# Fitting a helical minibinder to a Halomicrobium aspartyl protease

A valine on a strand of an aspartyl protease from Halomicrobium lies near a pair of cysteines, forming a nonpolar patch bordered by acidic side chains. This patch was the site for a 63-residue minibinder. All structures and binding effects described here were computed and would need experiments to confirm them.

Target sequence: MADTADDRTVIGRYERVEVTGTTGQQRVTAKIDTGSDRSTIDESVLSAIGETGTVGDVTTRSGSEAETREIVCVCVDLLDVSDGARVVEVDVSDRSAYTGEMLVGADLLAELELLVDVTDDQTTD

Starting binder: MEAILKKLFATNPDPEVQEFIISMVKKHKGGESQVDLLKELKEKQKELRAEQKARRAARRAAR

Predicted structure:
């Protein structure tokens, strides 16, 4: 028996997101990653949308290095989903070497009340 | 701040949410800080999320 009577929104492994800051917005590709505790946006996205001011910072360790990331508020809208946009906190990091300008981790999945369909990992070509 | 409030208004059609956003616009125009406004927005979203979770739990119990 499927336990899908939940009305939470189901998303894929990658989603198109519009991120809004103080002065503008940018459409990005978000990688959805339930294995990550925290969500991030690329530094270039924050620059394009206008900073809302740092609301905190967090230090994480990657290998032998510690990294301190700013935490900022941005507004996010999942474009393929009819849920309304919401203000969320995200870390700011350099994602130039990764797929997607945004990573949506467990913190945002819980906050936005999203379920992930792991078989939905790409749009048709 | 203005871009965020405009986006929230345009994408949230629930009248209760829209009235709340209008009140945030008024506070912004009255000089309330961006940090305080963002805190109020997040608190309202937390309240709405809690109500939705309660409704889901009630529907699951009823089936």
């Amino acid at each position: 028996m499927a336990d899908t009577a939940d009305d939470r929104t189901v998303i894929g492994r990658y989603e198109r997101v519009e991120v809004t800051g103080t002065t503008g917005q940018q459409r990005v590709t978000a990688k959805i990653d339930t294995g990550s505790d925290r969500s991030t946006i690329d530094e270039s996205v924050l620059s394009a949308i206008g900073e809302t001011g740092t609301v905190g910072d967090v230090t994480t360790r990657s290998g032998s290095e510690a990294e301190t990331r700013e935490i900022v508020c941005v507004c996010v809208d999942l474009l393929d989903v009819s849920d309304g946009a919401r203000v969320v906190e995200v870390d700011v990091s350099d994602r130039s070497a990764y797929t997607g300008e945004m990573l949506v981790g467990a913190d945002l999945l819980a906050e936005l009340e999203l379920l992930v369909d792991v078989t939905d990992d790409q749009t048709t070509d | 701040m203005e871009a965020i409030l405009k986006k929230l208004f345009a994408t949230n059609p629930d009248p209760e949410v829209q009235e709340f956003i209008i009140s945030m616009v008024k506070k912004h125009k009255g000089g309330e800080s961006q940090v305080d406004l963002l805190k109020e927005l997040k608190e309202k979203q937390k309240e709405l999320r809690a109500e939705q979770k309660a409704r889901r739990a009630a529907r699951r119990a009823a089936r």

The valine was the target's Val87, and the cysteines were Cys73 and Cys75. From the binder's first helix, Ile4 and Leu8 rested on Cys75, while Lys7 paired with the target's Glu18 and Asp77. The binder's third helix crossed Cys73 and Val87 and ran on toward the target's Glu111 and Glu113.

A script chose the substitutions, all in the binder. Each mutant was compared with its parent, the best design up to that point.

## The acidic rim

The first mutant combined M1Y, N12H and R49Y, and its modelled interaction was weaker. Binder Arg49 had formed a salt bridge with target Glu111, which the uncharged tyrosine only grazed. His12 kept the hydrogen bond to the backbone of target Ala85, and Tyr1 gained a backbone bond to target Thr22, but binder Thr11 lost its own bond to Ala85. The lost polar contacts may have outweighed the gain.

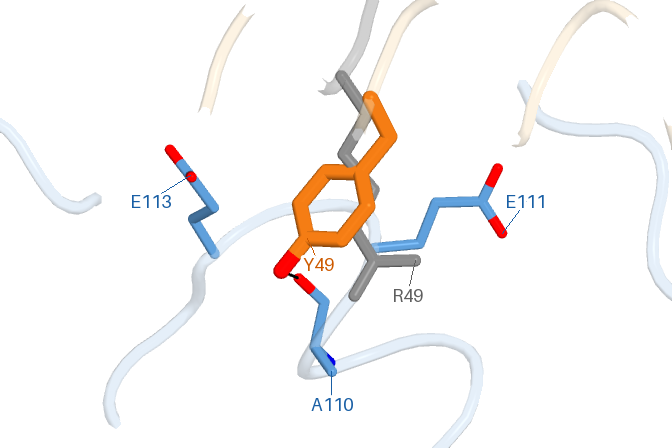
R49Y near target Ala110, Glu111 and Glu113, with the old side chain gray, the new one orange and target residues blue. In every panel, a dashed line is a polar contact in that particular model; only those that persist from model to model count as bonds in the text.

## The third helix and the loop before it

E32M left the modelled interaction about the same. Neither glutamate nor methionine at this loop position held a steady contact with the target. Binder Leu38 gained contact with target Thr52 as binder Gln34 lost its hydrogen bond there, and the starting design remained the parent.

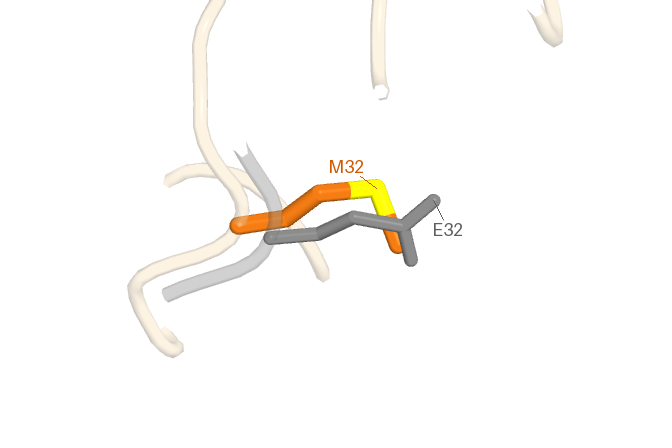
E32M, with no target residue close enough to draw.

With D36T, K39L and E51I, the binder was more likely to bind, by the model, and this mutant became the parent. Positions 36 and 51 stayed off the target, while Leu39 brushed target Val55, Cys73 and Glu89. Nearby, binder Val35 settled against target Gly53, and binder Leu38 against target Thr52 and Val87. Better nonpolar packing may explain the gain, which came despite losing binder Arg49's salt bridge to target Glu111. No substitution was tested alone.

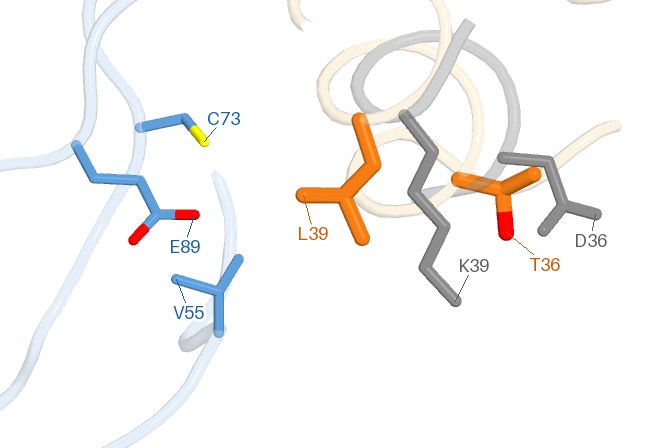
K39L and D36T, with target Val55, Cys73 and Glu89.

## The helices over the central strands

K7V, T11S, Q34Y and L38Q together made the binder far less likely to bind, by the model. No reliable pose emerged, so only the old contacts offer clues. Valine could not reproduce binder Lys7's salt bridges to target Glu18 and Asp77, and glutamine put a polar amide where binder Leu38 had covered target Cys73 and Val87. Either could have been costly.

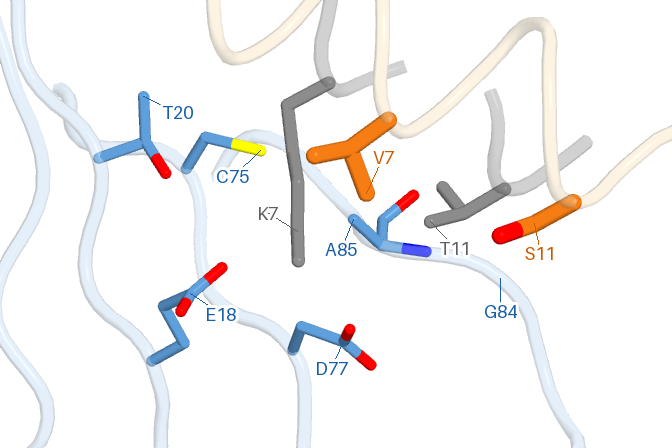
K7V and T11S laid onto the parent's pose, with target Glu18, Thr20, Cys75, Asp77, Gly84 and Ala85.

The modelled interaction weakened with L37I alone. Neither residue had a lasting target contact, yet elsewhere the binder lost Met1's backbone bond to target Thr22 and Ala3's contact with target Thr23, while gaining a few others. Isoleucine branches close to the backbone and suits helices less well than leucine, so the effect may have been indirect.

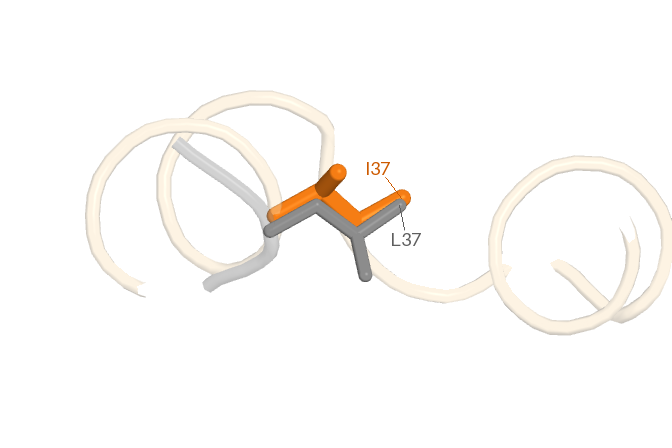
L37I, with no target residue within drawing range.

A mutant carrying A3S, L41K and K42F had a much weaker modelled interaction and could not be placed with confidence. In the parent, binder Leu41 and Lys42 both lay against target Val87, and binder Ala3 against target Thr23. A charge at 41 or a bulky ring at 42 may have fitted poorly over the valine.

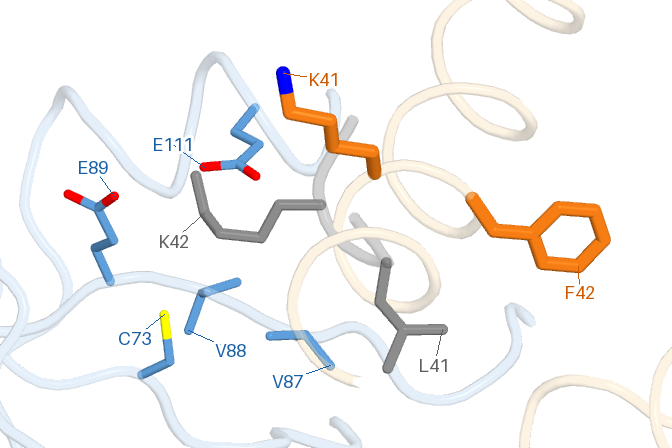
K42F and L41K laid onto the parent's pose, with target Cys73, Val87, Val88, Glu89 and Glu111.

P13K, Q34N, K42S and R63Q strengthened the modelled interaction, and all were carried forward. Positions 13 and 63 made no stable target contact, and Asn34 only skimmed the target, much as glutamine had. Binder Lys42 had stretched along target Val87, Val88 and Glu89, whereas serine just reached Val87. A small residue may sit more comfortably here, but the contacts did not explain the gain.

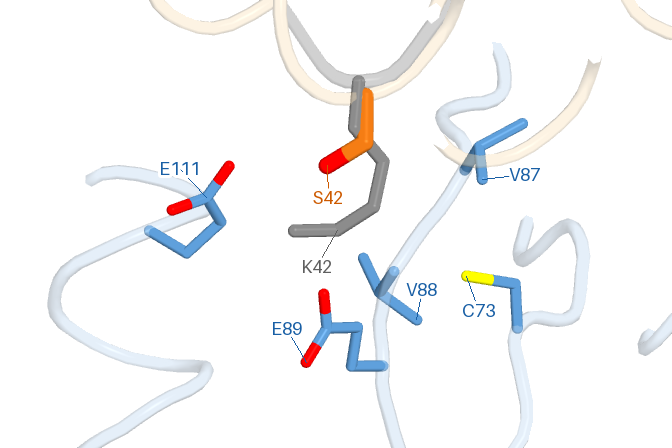
K42S, with target Cys73, Val87, Val88, Glu89 and Glu111.

Combining I4F, K7R, N12S and R56E left the binder much less likely to bind, by the model. The pose shifted: Phe4 moved onto target Ala85, Arg86 and Val87, where binder Leu8 had packed, and Leu8 lost target Cys75. Arg7 kept the salt bridge to target Asp77 but not Glu18, and Ser12 lost the bond to target Ala85. Glu56 turned an attraction to target Glu113 into a likely repulsion.

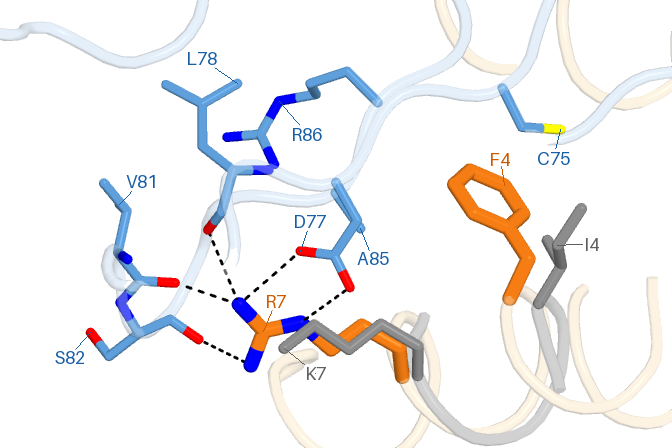
K7R and I4F, with the old binder laid onto the new pose beside target Cys75, Asp77, Ala85, Arg86 and neighbors.

## The second helix

V17S on its own gave a stronger modelled interaction and became part of the parent. Neither side chain steadily touched the target. Farther away, binder Gln45 gained a hydrogen bond to the backbone of target Ala85, and binder Arg49 gained a salt bridge to target Asp83, though it also approached the like-charged Arg86. The serine may have altered how the helices sat together.

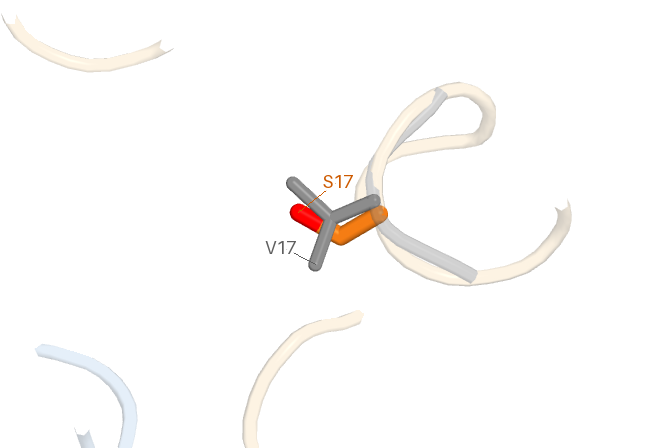
V17S, with no target residue near enough to show.

## The edges of the site

The modelled interaction became far weaker with A3G, N12Q, L39D and R56I. Contacts loosened at each position: Gly3 no longer rested on target Thr23, Gln12 lost the bond to target Ala85, Asp39 left target Val55, and Ile56 could not pair with target Asp7. Glycine also tends to destabilize helices, and aspartate is a poor partner for valine, so several small losses may have added up.

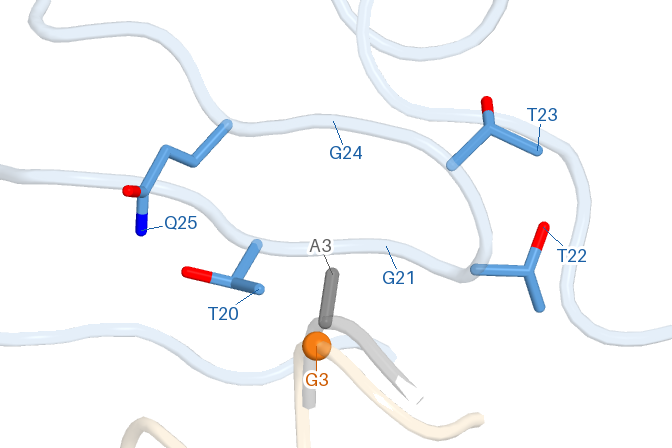
A3G beside the target stretch from Thr20 to Gln25.

By the model, a mutant with N12T, L41V, R49Q and R59H was about as likely to bind as the parent, which was kept. Gln49 traded salt bridges for hydrogen bonds to target Arg86 and the Glu111 backbone, also removing a positive charge from beside Arg86. Val41 still covered target Val87, and position 59 remained off the target. Thr12 lost its hold on target Ala85, perhaps offset by new backbone bonds from binder Ala3 and Ile4 to target Thr22 and Gly21.

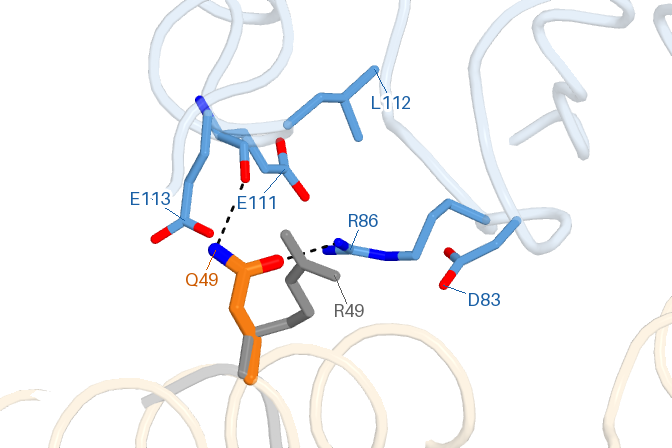
R49Q among target Asp83, Arg86, Glu111, Leu112 and Glu113.

K26E, S42R, Q45N and Q63R produced a weaker modelled interaction. Arg42 formed new salt bridges with target Glu89 and Glu111, but Asn45, one carbon shorter than glutamine, lost the hydrogen bonds to the backbone of target Ala85 and Val87. Positions 26 and 63 stayed clear of the target. Those backbone bonds may have been worth more than the added charge pairs.

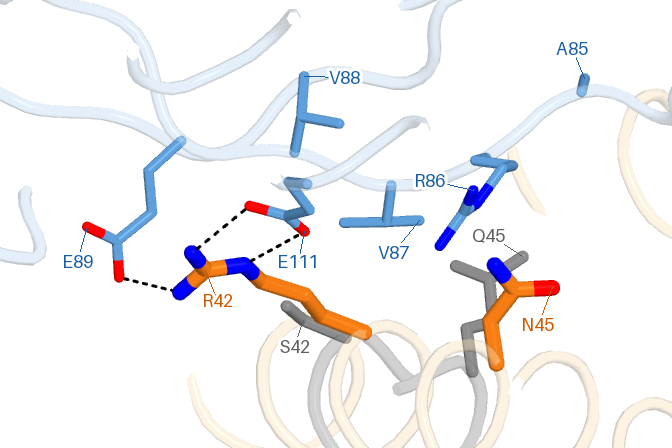
S42R and Q45N, with target Ala85 through Glu89, and Glu111.

## The first helix and its partners across the strands

F9L made little difference to the modelled interaction and was not retained. Neither residue engaged the target steadily, and leucine preserved the position's nonpolar character. Binder Ser42 gained a bond to the backbone of target Val87, while binder Arg49 lost its salt bridge to target Glu113.

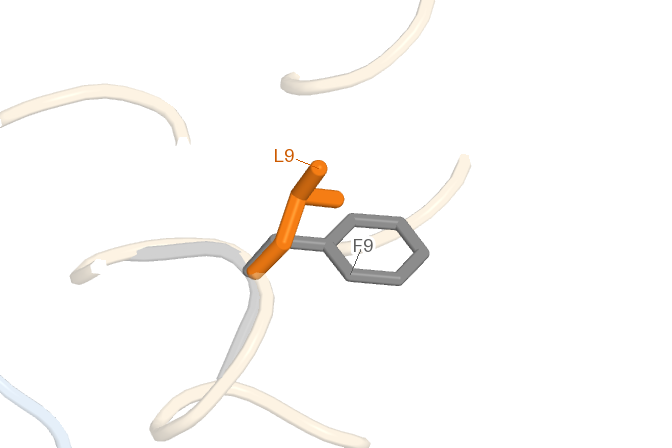
F9L, with no target residue close enough to appear.

After K7L, L39I and Q45L, the binder was less likely to bind, by the model. Leu7 touched target Ala85 but had no charge to offer Glu18 or Asp77. Leu45 could not make glutamine's hydrogen bonds and lost contact with the target. Since Ile39 still met target Val55, the two polar losses were the likelier causes.

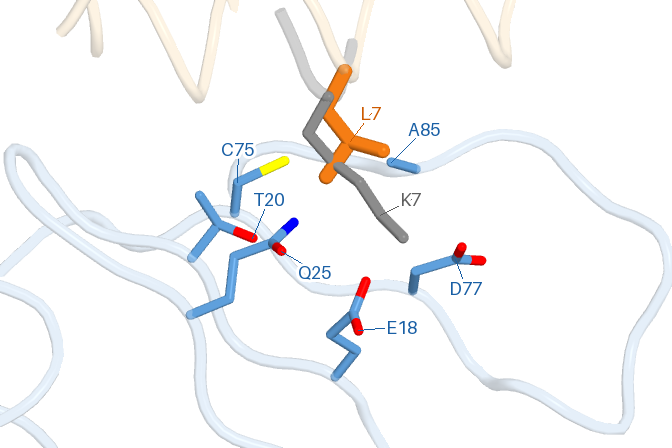
K7L, with target Glu18, Thr20, Gln25, Cys75, Asp77 and Ala85.

I4S, L38Q and K53R sharply weakened the modelled interaction, leaving no dependable pose. Binder Ile4 had lain across target Thr20, Gly21 and Cys75, and binder Leu38 across target Thr52, Cys73 and Val87. Binder Lys53 had merely grazed target Glu113. Making both nonpolar contact residues polar probably undermined the seating of both helices.

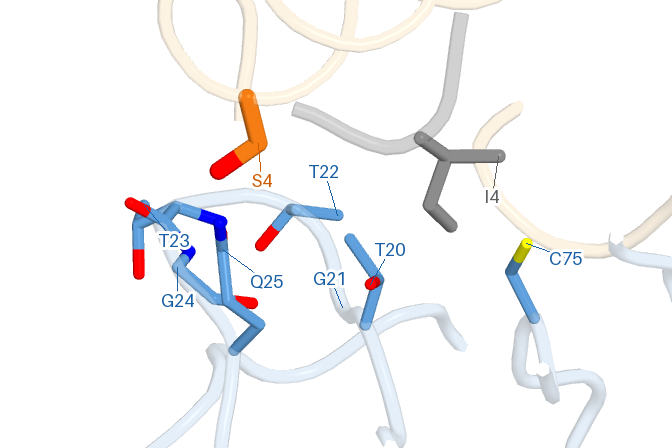
I4S laid onto the parent's pose, with target Thr20 through Gln25, and Cys75.

The combination of A3N, T11K, L39A and R60Q was less likely to bind, by the model. Lys11 reached target Asp77 for a salt bridge and bonded to the Val81 backbone, but gave up threonine's bond to Ala85. Asn3 only brushed the target loop around Thr23, while Ala39 and Gln60 lost contact with target Val55 and Ala5, respectively. Again, a new charge pair apparently failed to offset losses elsewhere.

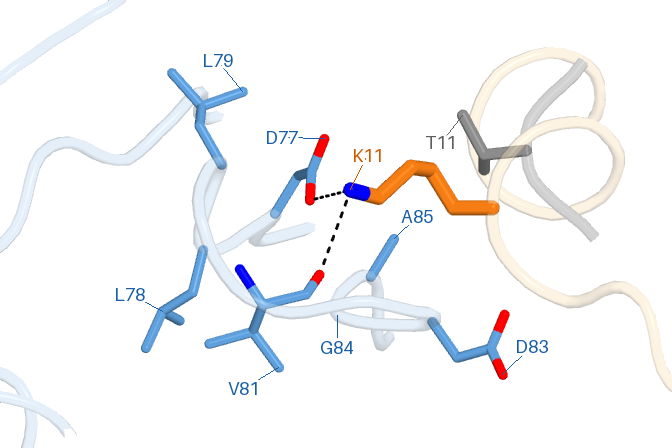
T11K beside target Asp77, Val81, Gly84, Ala85 and neighbors.

With L8I, S42A, R49I and Q63E, the modelled interaction was far weaker, and the pose was uncertain. Binder Leu8 had spanned target Cys75, Ala85, Arg86 and Val87, a fit that a differently branched side chain might miss. Ile49 could offer neither salt bridges nor side-chain hydrogen bonds to the target's charged rim, and Ala42 lacked serine's hydroxyl. Their separate effects remained unknown.

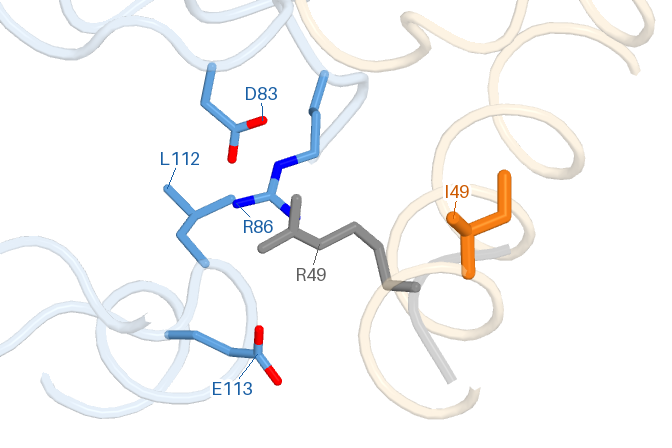
R49I laid onto the parent's pose, with target Asp83, Arg86, Leu112 and Glu113.

## The whole interface

The best design was the V17S mutant, which also carried P13K, Q34N, D36T, K39L, K42S, E51I and R63Q. By the model, it was far more likely to bind than the starting design, and its interface was predicted with confidence.

Final binder: MEAILKKLFATNKDPESQEFIISMVKKHKGGESNVTLLLELSEKQKELRAIQKARRAARRAAQ

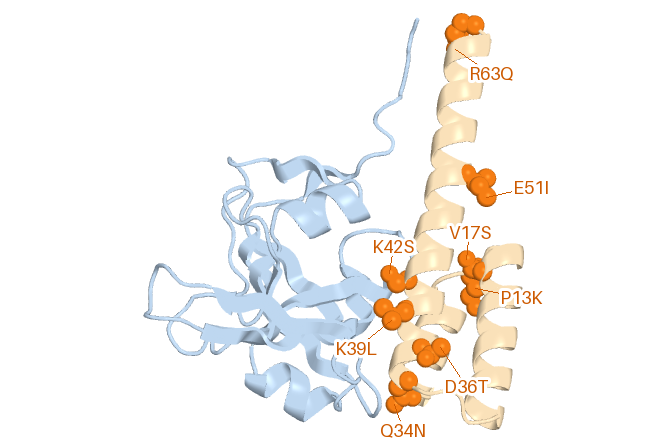
The final complex, with the target pale blue, the binder pale orange and side chains that differ from the start as orange spheres.

Most positions were changed only in groups, so the lessons are inferences. The predictions favored nonpolar cover for the target's Cys73, Cys75 and Val87, supplied by binder Ile4, Leu8, Leu38 and Leu41, with valine tolerated at 41. Binder Val35 and Leu39 extended that cover to target Val55, and Ala3 rested on target Thr23.

Around this patch, the predictions favored binder Lys7 for target Glu18 and Asp77, Gln45 for the backbone of target Ala85 and Val87, and Arg56 for target Asp7. Binder Thr11 and Asn12 also bonded to Ala85, although Asn12 could be replaced in one mutant. Position 49 did best with a long polar side chain, arginine or glutamine, and position 42 with serine.

The predictions argued against polar residues at binder positions 4, 38 and 41, nonpolar ones at 7, 45 and 49, a bulky ring at 4 or 42, acid facing acid at 56, and new salt bridges bought at the cost of backbone hydrogen bonds. They also favored attention to residues off the interface, where serine at 17 and leucine at 37 each did better than the alternative tried.